The target is a GST N-terminal domain-containing protein from Atopobiaceae.

Target sequence: MATANLELFFKPSCPYCHKVLSFMDANNIKLPLHDIEADEASRERLINEGGKRQVPCLFIDGTALYESNDIIEYLKKTFGASSTGEGEKDSSTSTGGSCTIGGGCSF

Starting nanobody, numbered sequentially along its chain: QVQLVQSGGGLVQAGGSLRLSCAASVRLSSIDPMGWYRQAPGKQRELVADIYKRGMIIYADSGKGRFTISRDNAKNTVYLQMNRLKPEDTAVYYCHAFWLAPGETMAWGQGTQVTVSS

Folding the sequences together gives this model.
């Protein structure tokens, strides 16, 4: 069984990034984190390789997955995680939320 | 609304230590994450450290190995221990908190000046 190469791109000012990070905290999921506010190389990589200018973005063997809820669902499947620890079930949303690199956040 | 009240800070010589405190008006269990930003004159506000409910911590590179973030749920307080301080650590330090509650997702503390003399 091949283990996918996972990397999470985020920014500290993004509430939807924190939704993913809180889920990881609650489930002891550890993977490389790239802060696009602190590291210009990470920001450029997200722009050039992600296809969208938004966070959170999970790269799976170099292929971008966007939207906080979709990322959480992928992590649940991949790590066999149980119910999320972010404090509430996110059953009402289709894909989750995101923030653009420039600052705006959308659902 | 969440209130964040900071204490600590001040003037210290290079190589010294300071401990910053930030008390929240709600239980820390309703907040995830809580942490610190700093802003030097003429620069953008930057992350220093975030701590999550179950203990995951993110440190910015600038303070890595010198700064330690911790939380005390009984006192509703988060601490930043800053050791081996350098003049480039001089900034206003802001406590911040996130939560996924309706109408509000982030709060900031009032800010505290840290000045490190050479």

All structures and binding effects described here are computed predictions, not measurements.

## Variant 1

The binder's Asp32 and Tyr52 hydrogen-bond to target Ser22 and His18, respectively. Its Phe98 rests on target Ser13, Pro15 and His18, and its Thr105 grazes that proline. What do glutamate, leucine, isoleucine and valine in place of Asp32, Tyr52, Phe98 and Thr105, respectively, do to the complex?

Prediction: They weaken it greatly. No reliable binding pose emerges, so the cause is unclear. The starting design remains the baseline.

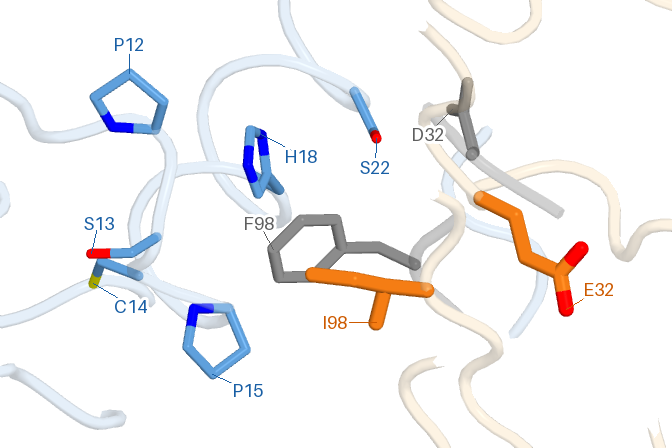
Isoleucine and glutamate in place of Phe98 and Asp32, overlaid on the baseline pose near target Pro15, His18 and Ser22 (old side chains gray, new orange, target blue). Dashes in these pictures mark polar contacts in a single prediction; the discussion ignores those that don't recur across predictions.

## Variant 2

The binder's Asp50 grazes target Pro12 and His18, and its Ile58 meets target Phe10, Leu21 and Leu33. Do isoleucine, valine, leucine and methionine in place of Asp50, Tyr52, Ile58 and Phe98 improve or spoil binding?

Prediction: They spoil it badly, leaving no dependable pose. The same two aromatic rings are gone again, suggesting that at least one matters.

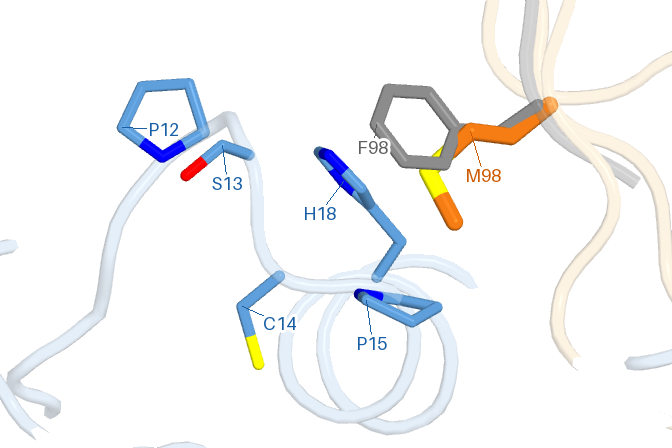
Methionine in place of Phe98, overlaid on the baseline pose near target Ser13, Pro15 and His18.

## Variant 3

The binder's Gly55 offers only a backbone hydrogen bond to target Asp25, and its Met106 has no lasting contact. Are tryptophan in place of Gly55 and isoleucine in place of Met106 bad news for binding?

Prediction: No, binding rises. Trp55 keeps that bond, adds another to the backbone of target Asp25, and lies across Asp25, Asn28, Ile29 and Lys30. The binder's Ile106 finds no steady partner, so the broad indole ring is the likelier source of the gain. Both mutations enter the baseline.

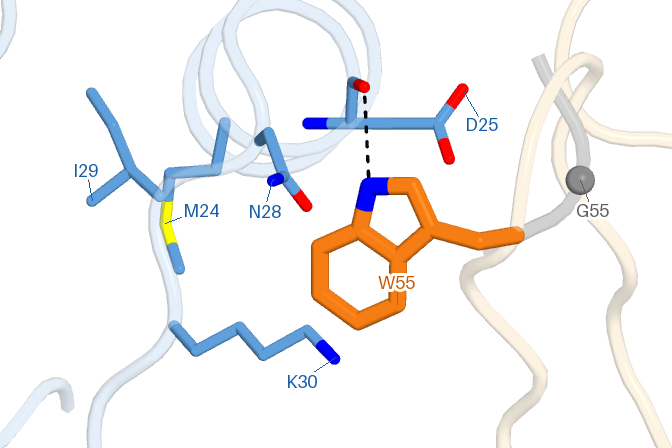
Tryptophan in place of Gly55, beside target Asp25, Asn28, Ile29 and Lys30.

## Variant 4

The binder's Tyr52 bonds to target His18 and leans on Leu21, Ser22 and Asp25, while its Pro102 has no steady contact. What do phenylalanine in place of Tyr52 and tyrosine in place of Pro102 do to the complex?

Prediction: They weaken it sharply. Phe52 still packs but lacks the hydrogen-bonding hydroxyl, and binder Trp55 loses target Ile29. Removing the proline may also loosen the CDR3 loop.

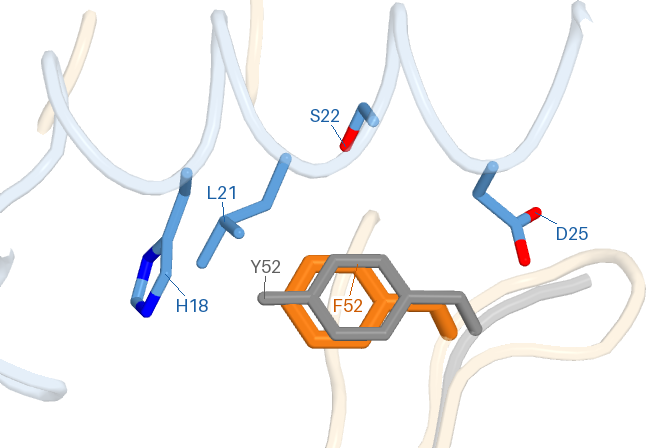
Phenylalanine in place of Tyr52, beside target His18, Leu21, Ser22 and Asp25.

## Variant 5

The binder's Tyr52, Trp55 and Met56 surround target Asp25, and its Leu100 touches target Lys19. Do leucine, tyrosine, arginine and glutamine in place of Tyr52, Trp55, Met56 and Leu100 help or harm binding?

Prediction: They harm it severely. The binder shifts, and its Tyr55, Arg56 and Gln100 hold no steady contacts. Swapping hydrophobic side chains for polar ones plausibly contributes.

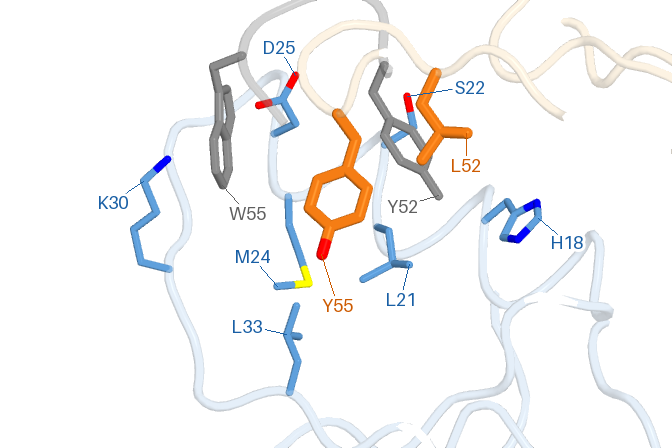
Leucine and tyrosine in place of Tyr52 and Trp55, near target His18, Leu21, Asp25 and Lys30.

## Variant 6

The binder's Asp50 skims target Pro12 and His18, while its Met56 touches target Leu21, Met24 and Asp25. Is leucine in place of both Asp50 and Met56 bad news?

Prediction: No, binding improves. The contacts do not explain it: Leu50 still only skims, and Leu56 loses target Met24. Perhaps removing a charge at position 50 lowers the cost of shedding water on binding. Both leucines join the baseline.

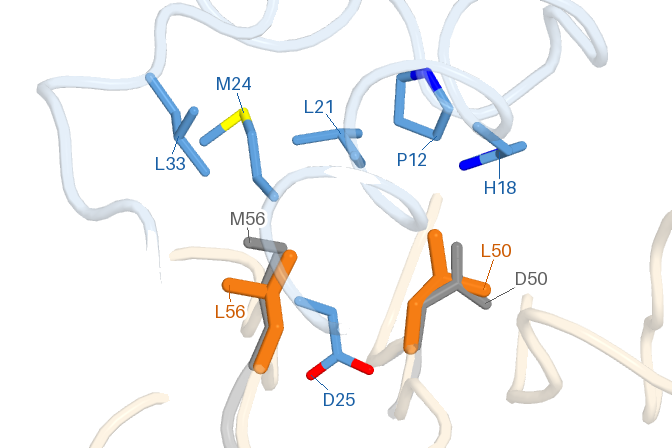
Leucines in place of Met56 and Asp50, near target Pro12, His18, Leu21 and Asp25.

## Variant 7

The binder's Leu50 and Tyr52 sit by target His18, and its Thr105 and Ile106 now touch target Pro15. What do valine, leucine, serine and valine in place of Leu50, Tyr52, Thr105 and Ile106 do to the complex?

Prediction: They weaken it greatly, and no convincing pose remains. All four side chains shrink, which may leave the interface underfilled.

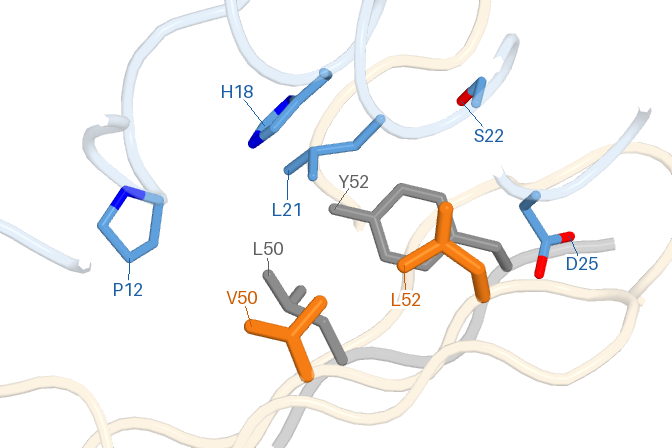
Leucine and valine in place of Tyr52 and Leu50, near target Pro12, His18 and Leu21.

## Variant 8

The binder's Pro33 and Tyr52 both engage target His18. Do alanine in place of Pro33 and phenylalanine in place of Tyr52 improve or spoil binding?

Prediction: They seem to do neither. Both positions lose His18, but the pose shifts, pressing binder Leu50 onto that histidine and binder Ile58 onto target Pro12. These contacts may offset the losses. The baseline stands.

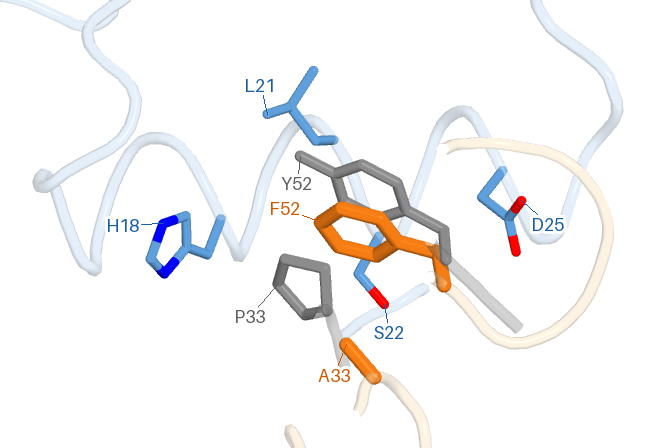
Phenylalanine and alanine in place of Tyr52 and Pro33, near target His18, Leu21 and Ser22.

## Variant 9

The binder's Tyr52 and Phe98 meet target His18, its Ile58 meets target Phe10 and Leu33, and its Thr105 meets target Pro15. Are leucine, valine, leucine and arginine in place of Tyr52, Ile58, Phe98 and Thr105 bad news?

Prediction: Yes, binding suffers heavily. The binder cannot be placed reliably, perhaps because branched leucines are poor substitutes for flat rings.

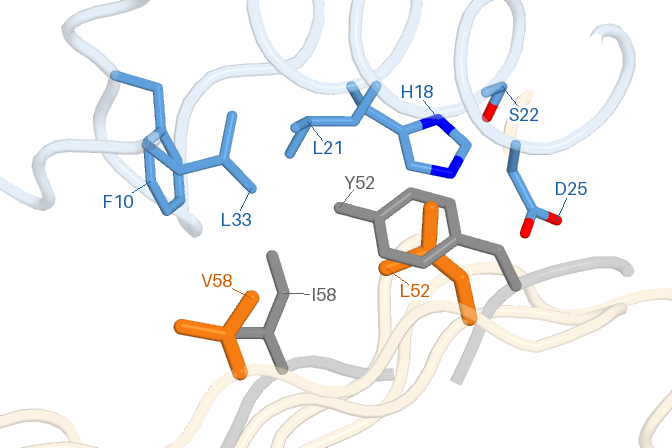
Leucine and valine in place of Tyr52 and Ile58, near target Phe10, His18, Leu21 and Leu33.

## Variant 10

The binder's Tyr52 bonds to target His18, while its Glu104 has no regular partner. What do phenylalanine in place of Tyr52 and proline in place of Glu104 do to the strength of the complex?

Prediction: Nothing notable. Phe52 gives up His18, while Pro104 reaches target Pro15 and Tyr16, possibly an even trade. Neither mutation is kept here.

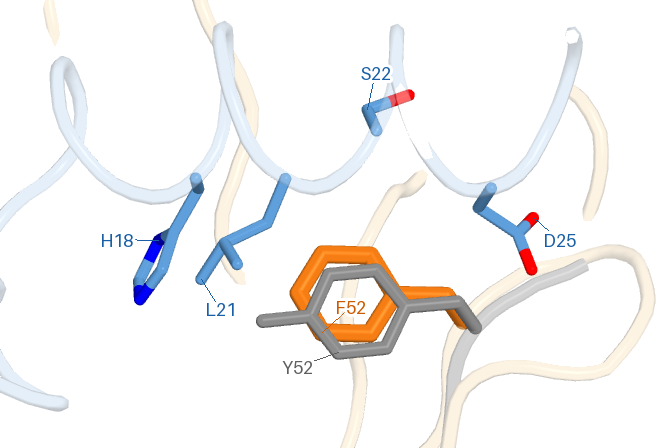
Phenylalanine in place of Tyr52, with target His18, Leu21, Ser22 and Asp25.

## Variant 11

The binder's Asp32 bonds to target Ser22 but sits near the like-charged Asp25, and its Tyr52 still bonds to target His18. Do asparagine in place of Asp32 and phenylalanine in place of Tyr52 improve or spoil binding?

Prediction: They spoil it. Asn32 keeps its hydrogen bond and removes the repulsion, but that relief apparently fails to cover Phe52's loss of His18.

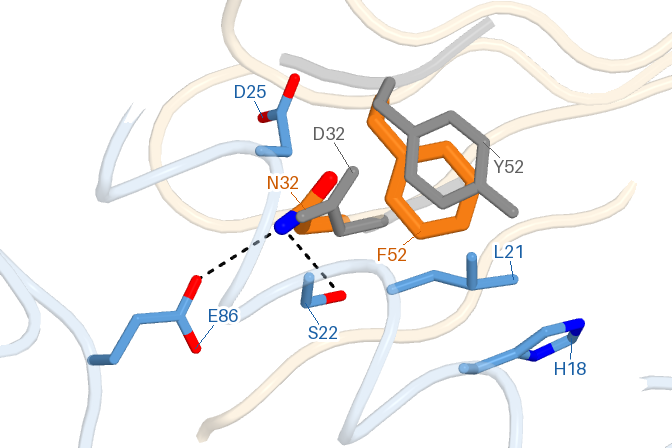
Phenylalanine and asparagine in place of Tyr52 and Asp32, near target His18, Ser22 and Asp25.

## Variant 12

The binder's Asp32, Pro33, Tyr52 and Trp55 line the target from His18 to Lys30. Are threonine, tyrosine, lysine and serine in place of these four, respectively, bad news?

Prediction: Yes, binding falls steeply, with no trustworthy pose. Losing both rings from the CDR2 loop is a likely cause, though a bulky Tyr33 could also crowd the interface.

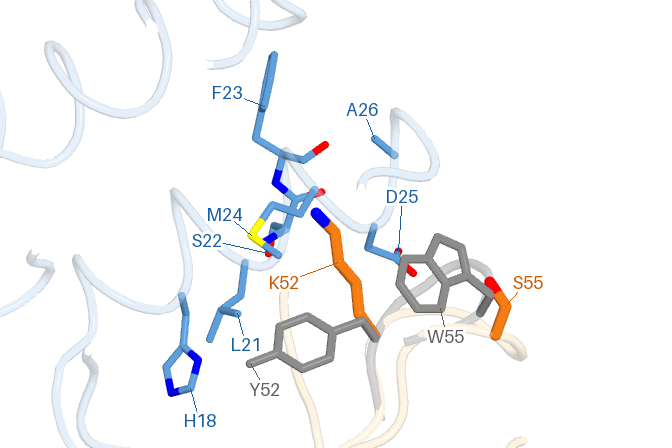
Serine and lysine in place of Trp55 and Tyr52, overlaid on the baseline pose near target His18, Leu21 and Asp25.

## Variant 13

The binder's Pro33 and Tyr52 contact target His18, while its His96 and Glu104 lack steady partners. What do threonine, phenylalanine, isoleucine and proline in place of Pro33, Tyr52, His96 and Glu104 do to the complex?

Prediction: They strengthen it. Thr33 keeps target His18, Phe52 loses it, and Pro104 settles against target Pro15 and Phe107. The binder's Phe98 and Leu100 also reach Phe107, forming a hydrophobic cluster, although its Asp32 lets go of target Ser22.

Phe52 with Pro104 is neutral in variant 10, so Thr33, Ile96 or both seem to tip the balance. Ile96 has no steady contact, so any effect is probably indirect. All four enter the baseline.

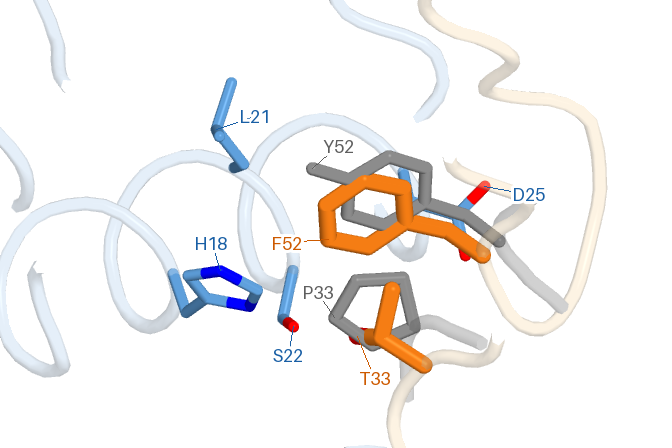
Phenylalanine and threonine in place of Tyr52 and Pro33, near target His18, Leu21 and Ser22.

## Variant 14

The binder's Phe52 and Trp55 flank target Asp25, its Asp32 grazes target Glu86, and its Ile96 has no steady contact. Do serine, tyrosine, glycine and histidine in place of Asp32, Phe52, Trp55 and Ile96 help or harm binding?

Prediction: They harm it greatly. Tyr52 regains its bond to target His18, but the tryptophan's packing vanishes and binder Phe98 leaves target Phe107. Those losses probably outweigh the restored bond.

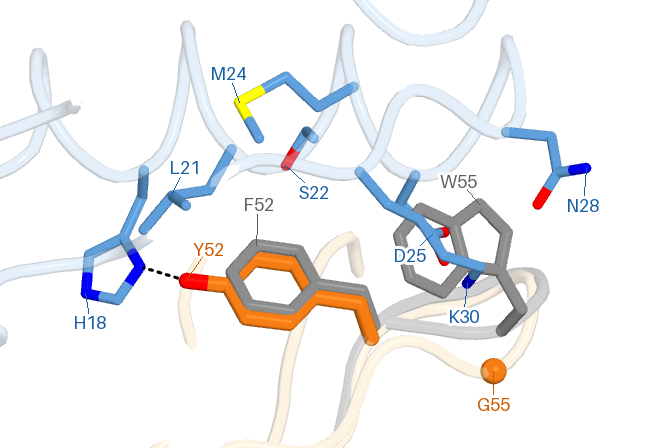
Tyrosine and glycine in place of Phe52 and Trp55, near target His18, Asp25, Asn28 and Lys30.

## Variant 15

The binder's Asp32 grazes target Glu86, its Thr33 touches target His18, its Trp55 covers target Asn28 to Lys30, and its Ala101 lacks a steady partner. Are asparagine, proline, glycine and proline in place of these four, respectively, bad news?

Prediction: Yes, binding suffers. Asn32 bonds to target Ser22 and Pro101 meets target Pro15 and Tyr16, but Gly55 retains only its backbone bond. The missing indole is again a suspect.

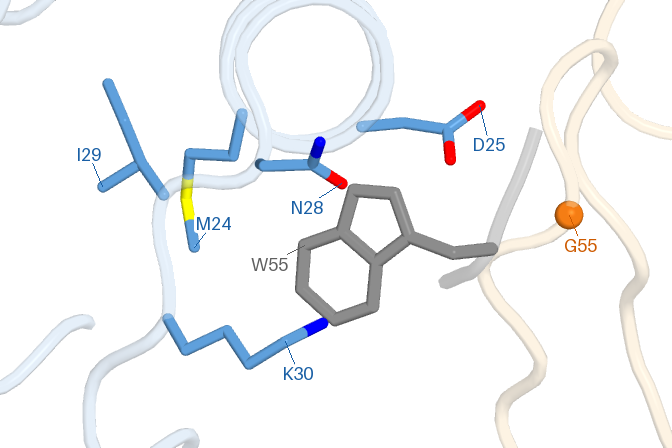
Glycine in place of Trp55, beside target Asp25, Asn28, Ile29 and Lys30.

## Variant 16

The binder's Trp55 covers the patch around target Lys30, and its Phe98 touches target His18 and Phe107. What do glutamate in place of Trp55 and valine in place of Phe98 do to the complex?

Prediction: They weaken it sharply. Glu55 forms a salt bridge with Lys30, but the pose shifts and binder Val98, Leu100 and Pro104 all miss Phe107. One ion pair seems a poor exchange for two rings' packing.

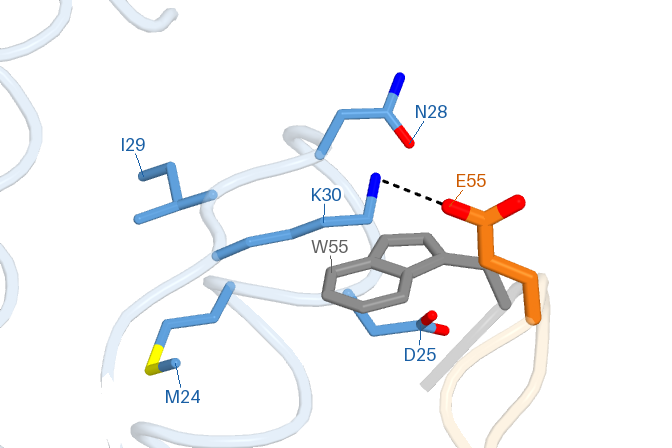
Glutamate in place of Trp55, beside target Asp25, Asn28, Ile29 and Lys30.

## Variant 17

The binder's Ala101 has no lasting contact, and its Thr105 brushes target Phe107. Do tyrosine in place of Ala101 and isoleucine in place of Thr105 improve or spoil binding?

Prediction: They spoil it badly. Tyr101 only grazes target Lys19 and Glu86, Ile105 has no steady partner, and binder Leu100 loses target Pro15 and Phe107. The extra bulk may distort CDR3.

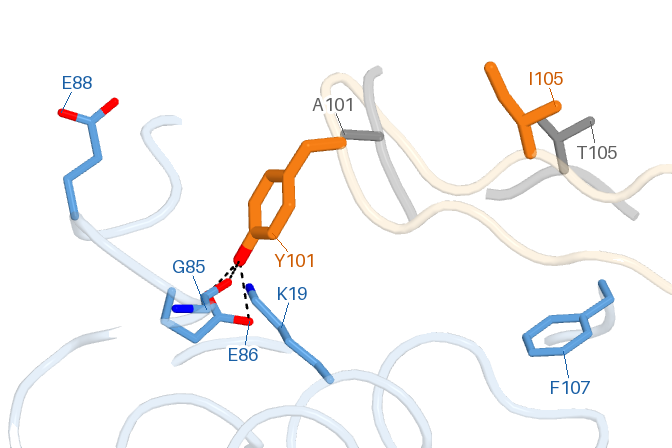
Tyrosine and isoleucine in place of Ala101 and Thr105, near target Lys19, Glu86 and Phe107.

## Variant 18

The binder's Phe98 and Leu100 share target His18 and Phe107, with the leucine also reaching Pro15 and Lys19. Are tryptophan in place of Phe98 and tyrosine in place of Leu100 bad news?

Prediction: Yes, binding suffers greatly. Trp98 touches target Pro15 and His18, Tyr100 keeps only Lys19, and neither holds Phe107. Larger side chains seem to fit this cluster poorly.

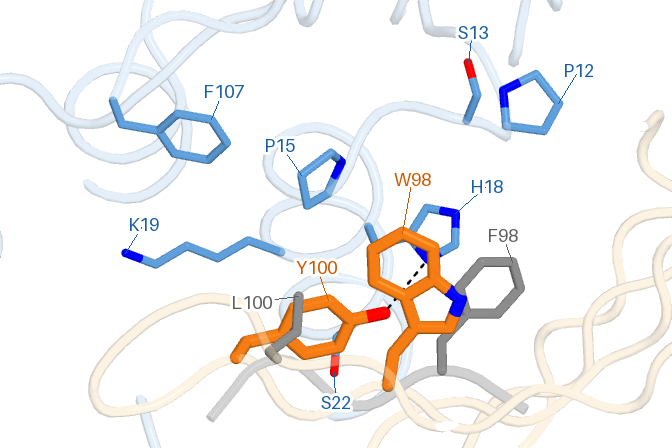
Tyrosine and tryptophan in place of Leu100 and Phe98, near target Pro15, His18, Lys19 and Phe107.

## Variant 19

The binder's Arg54 hydrogen-bonds to target Asp25 and the backbone of Ala26, while its Ala101 has no steady contact. What do asparagine in place of Arg54 and tyrosine in place of Ala101 do to the complex?

Prediction: They weaken it severely, leaving no reliable pose. Tyr101 may be disruptive, as variant 17 suggests, but losing the arginine could matter too.

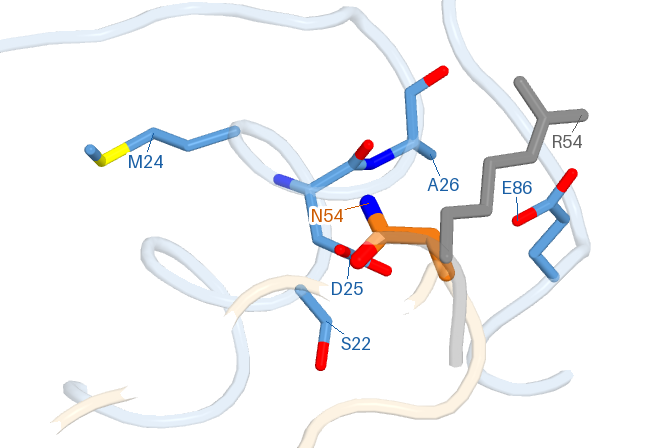
Asparagine in place of Arg54, overlaid on the baseline pose near target Asp25 and Ala26.

## What this target wants

Variant 13 is the best design overall, predicted to bind far better than the start. It carries Thr33, Leu50, Phe52, Trp55, Leu56, Ile96, Pro104 and Ile106.

Final sequence: QVQLVQSGGGLVQAGGSLRLSCAASVRLSSIDTMGWYRQAPGKQRELVALIFKRWLIIYADSGKGRFTISRDNAKNTVYLQMNRLKPEDTAVYYCIAFWLAPGPTIAWGQGTQVTVSS

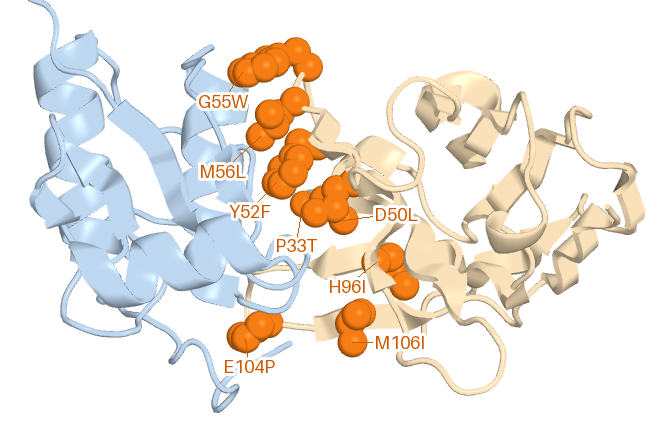
The whole final complex, with the target pale blue, the binder pale orange and side chains that differ from the start as orange spheres.

The predictions favor a CDR2 whose backbone, from Lys53 to Leu56, hydrogen-bonds to target Asp25, with aromatic rings alongside. Binder position 52 takes tyrosine or, depending on the accompanying mutations, phenylalanine against target Leu21, Ser22 and Asp25. Position 55 favors tryptophan across target Asn28 to Lys30. The binder's aliphatic Leu56 and Ile58 together cover target Phe10, Leu21 and Leu33.

In CDR3, they favor a snug hydrophobic group of Phe98, Leu100, Pro104 and Ile106 around target Phe107, extending to Pro15, His18 and Lys19.

They disfavor a nonaromatic residue at binder position 52, replacing Trp55, Phe98 or Leu100, and tyrosine at 101. Each of these changes appears only alongside others, so the warnings rest on recurring patterns. Across these variants, keeping broad, well-fitted packing appears to do more for predicted binding than adding a hydrogen bond or salt bridge.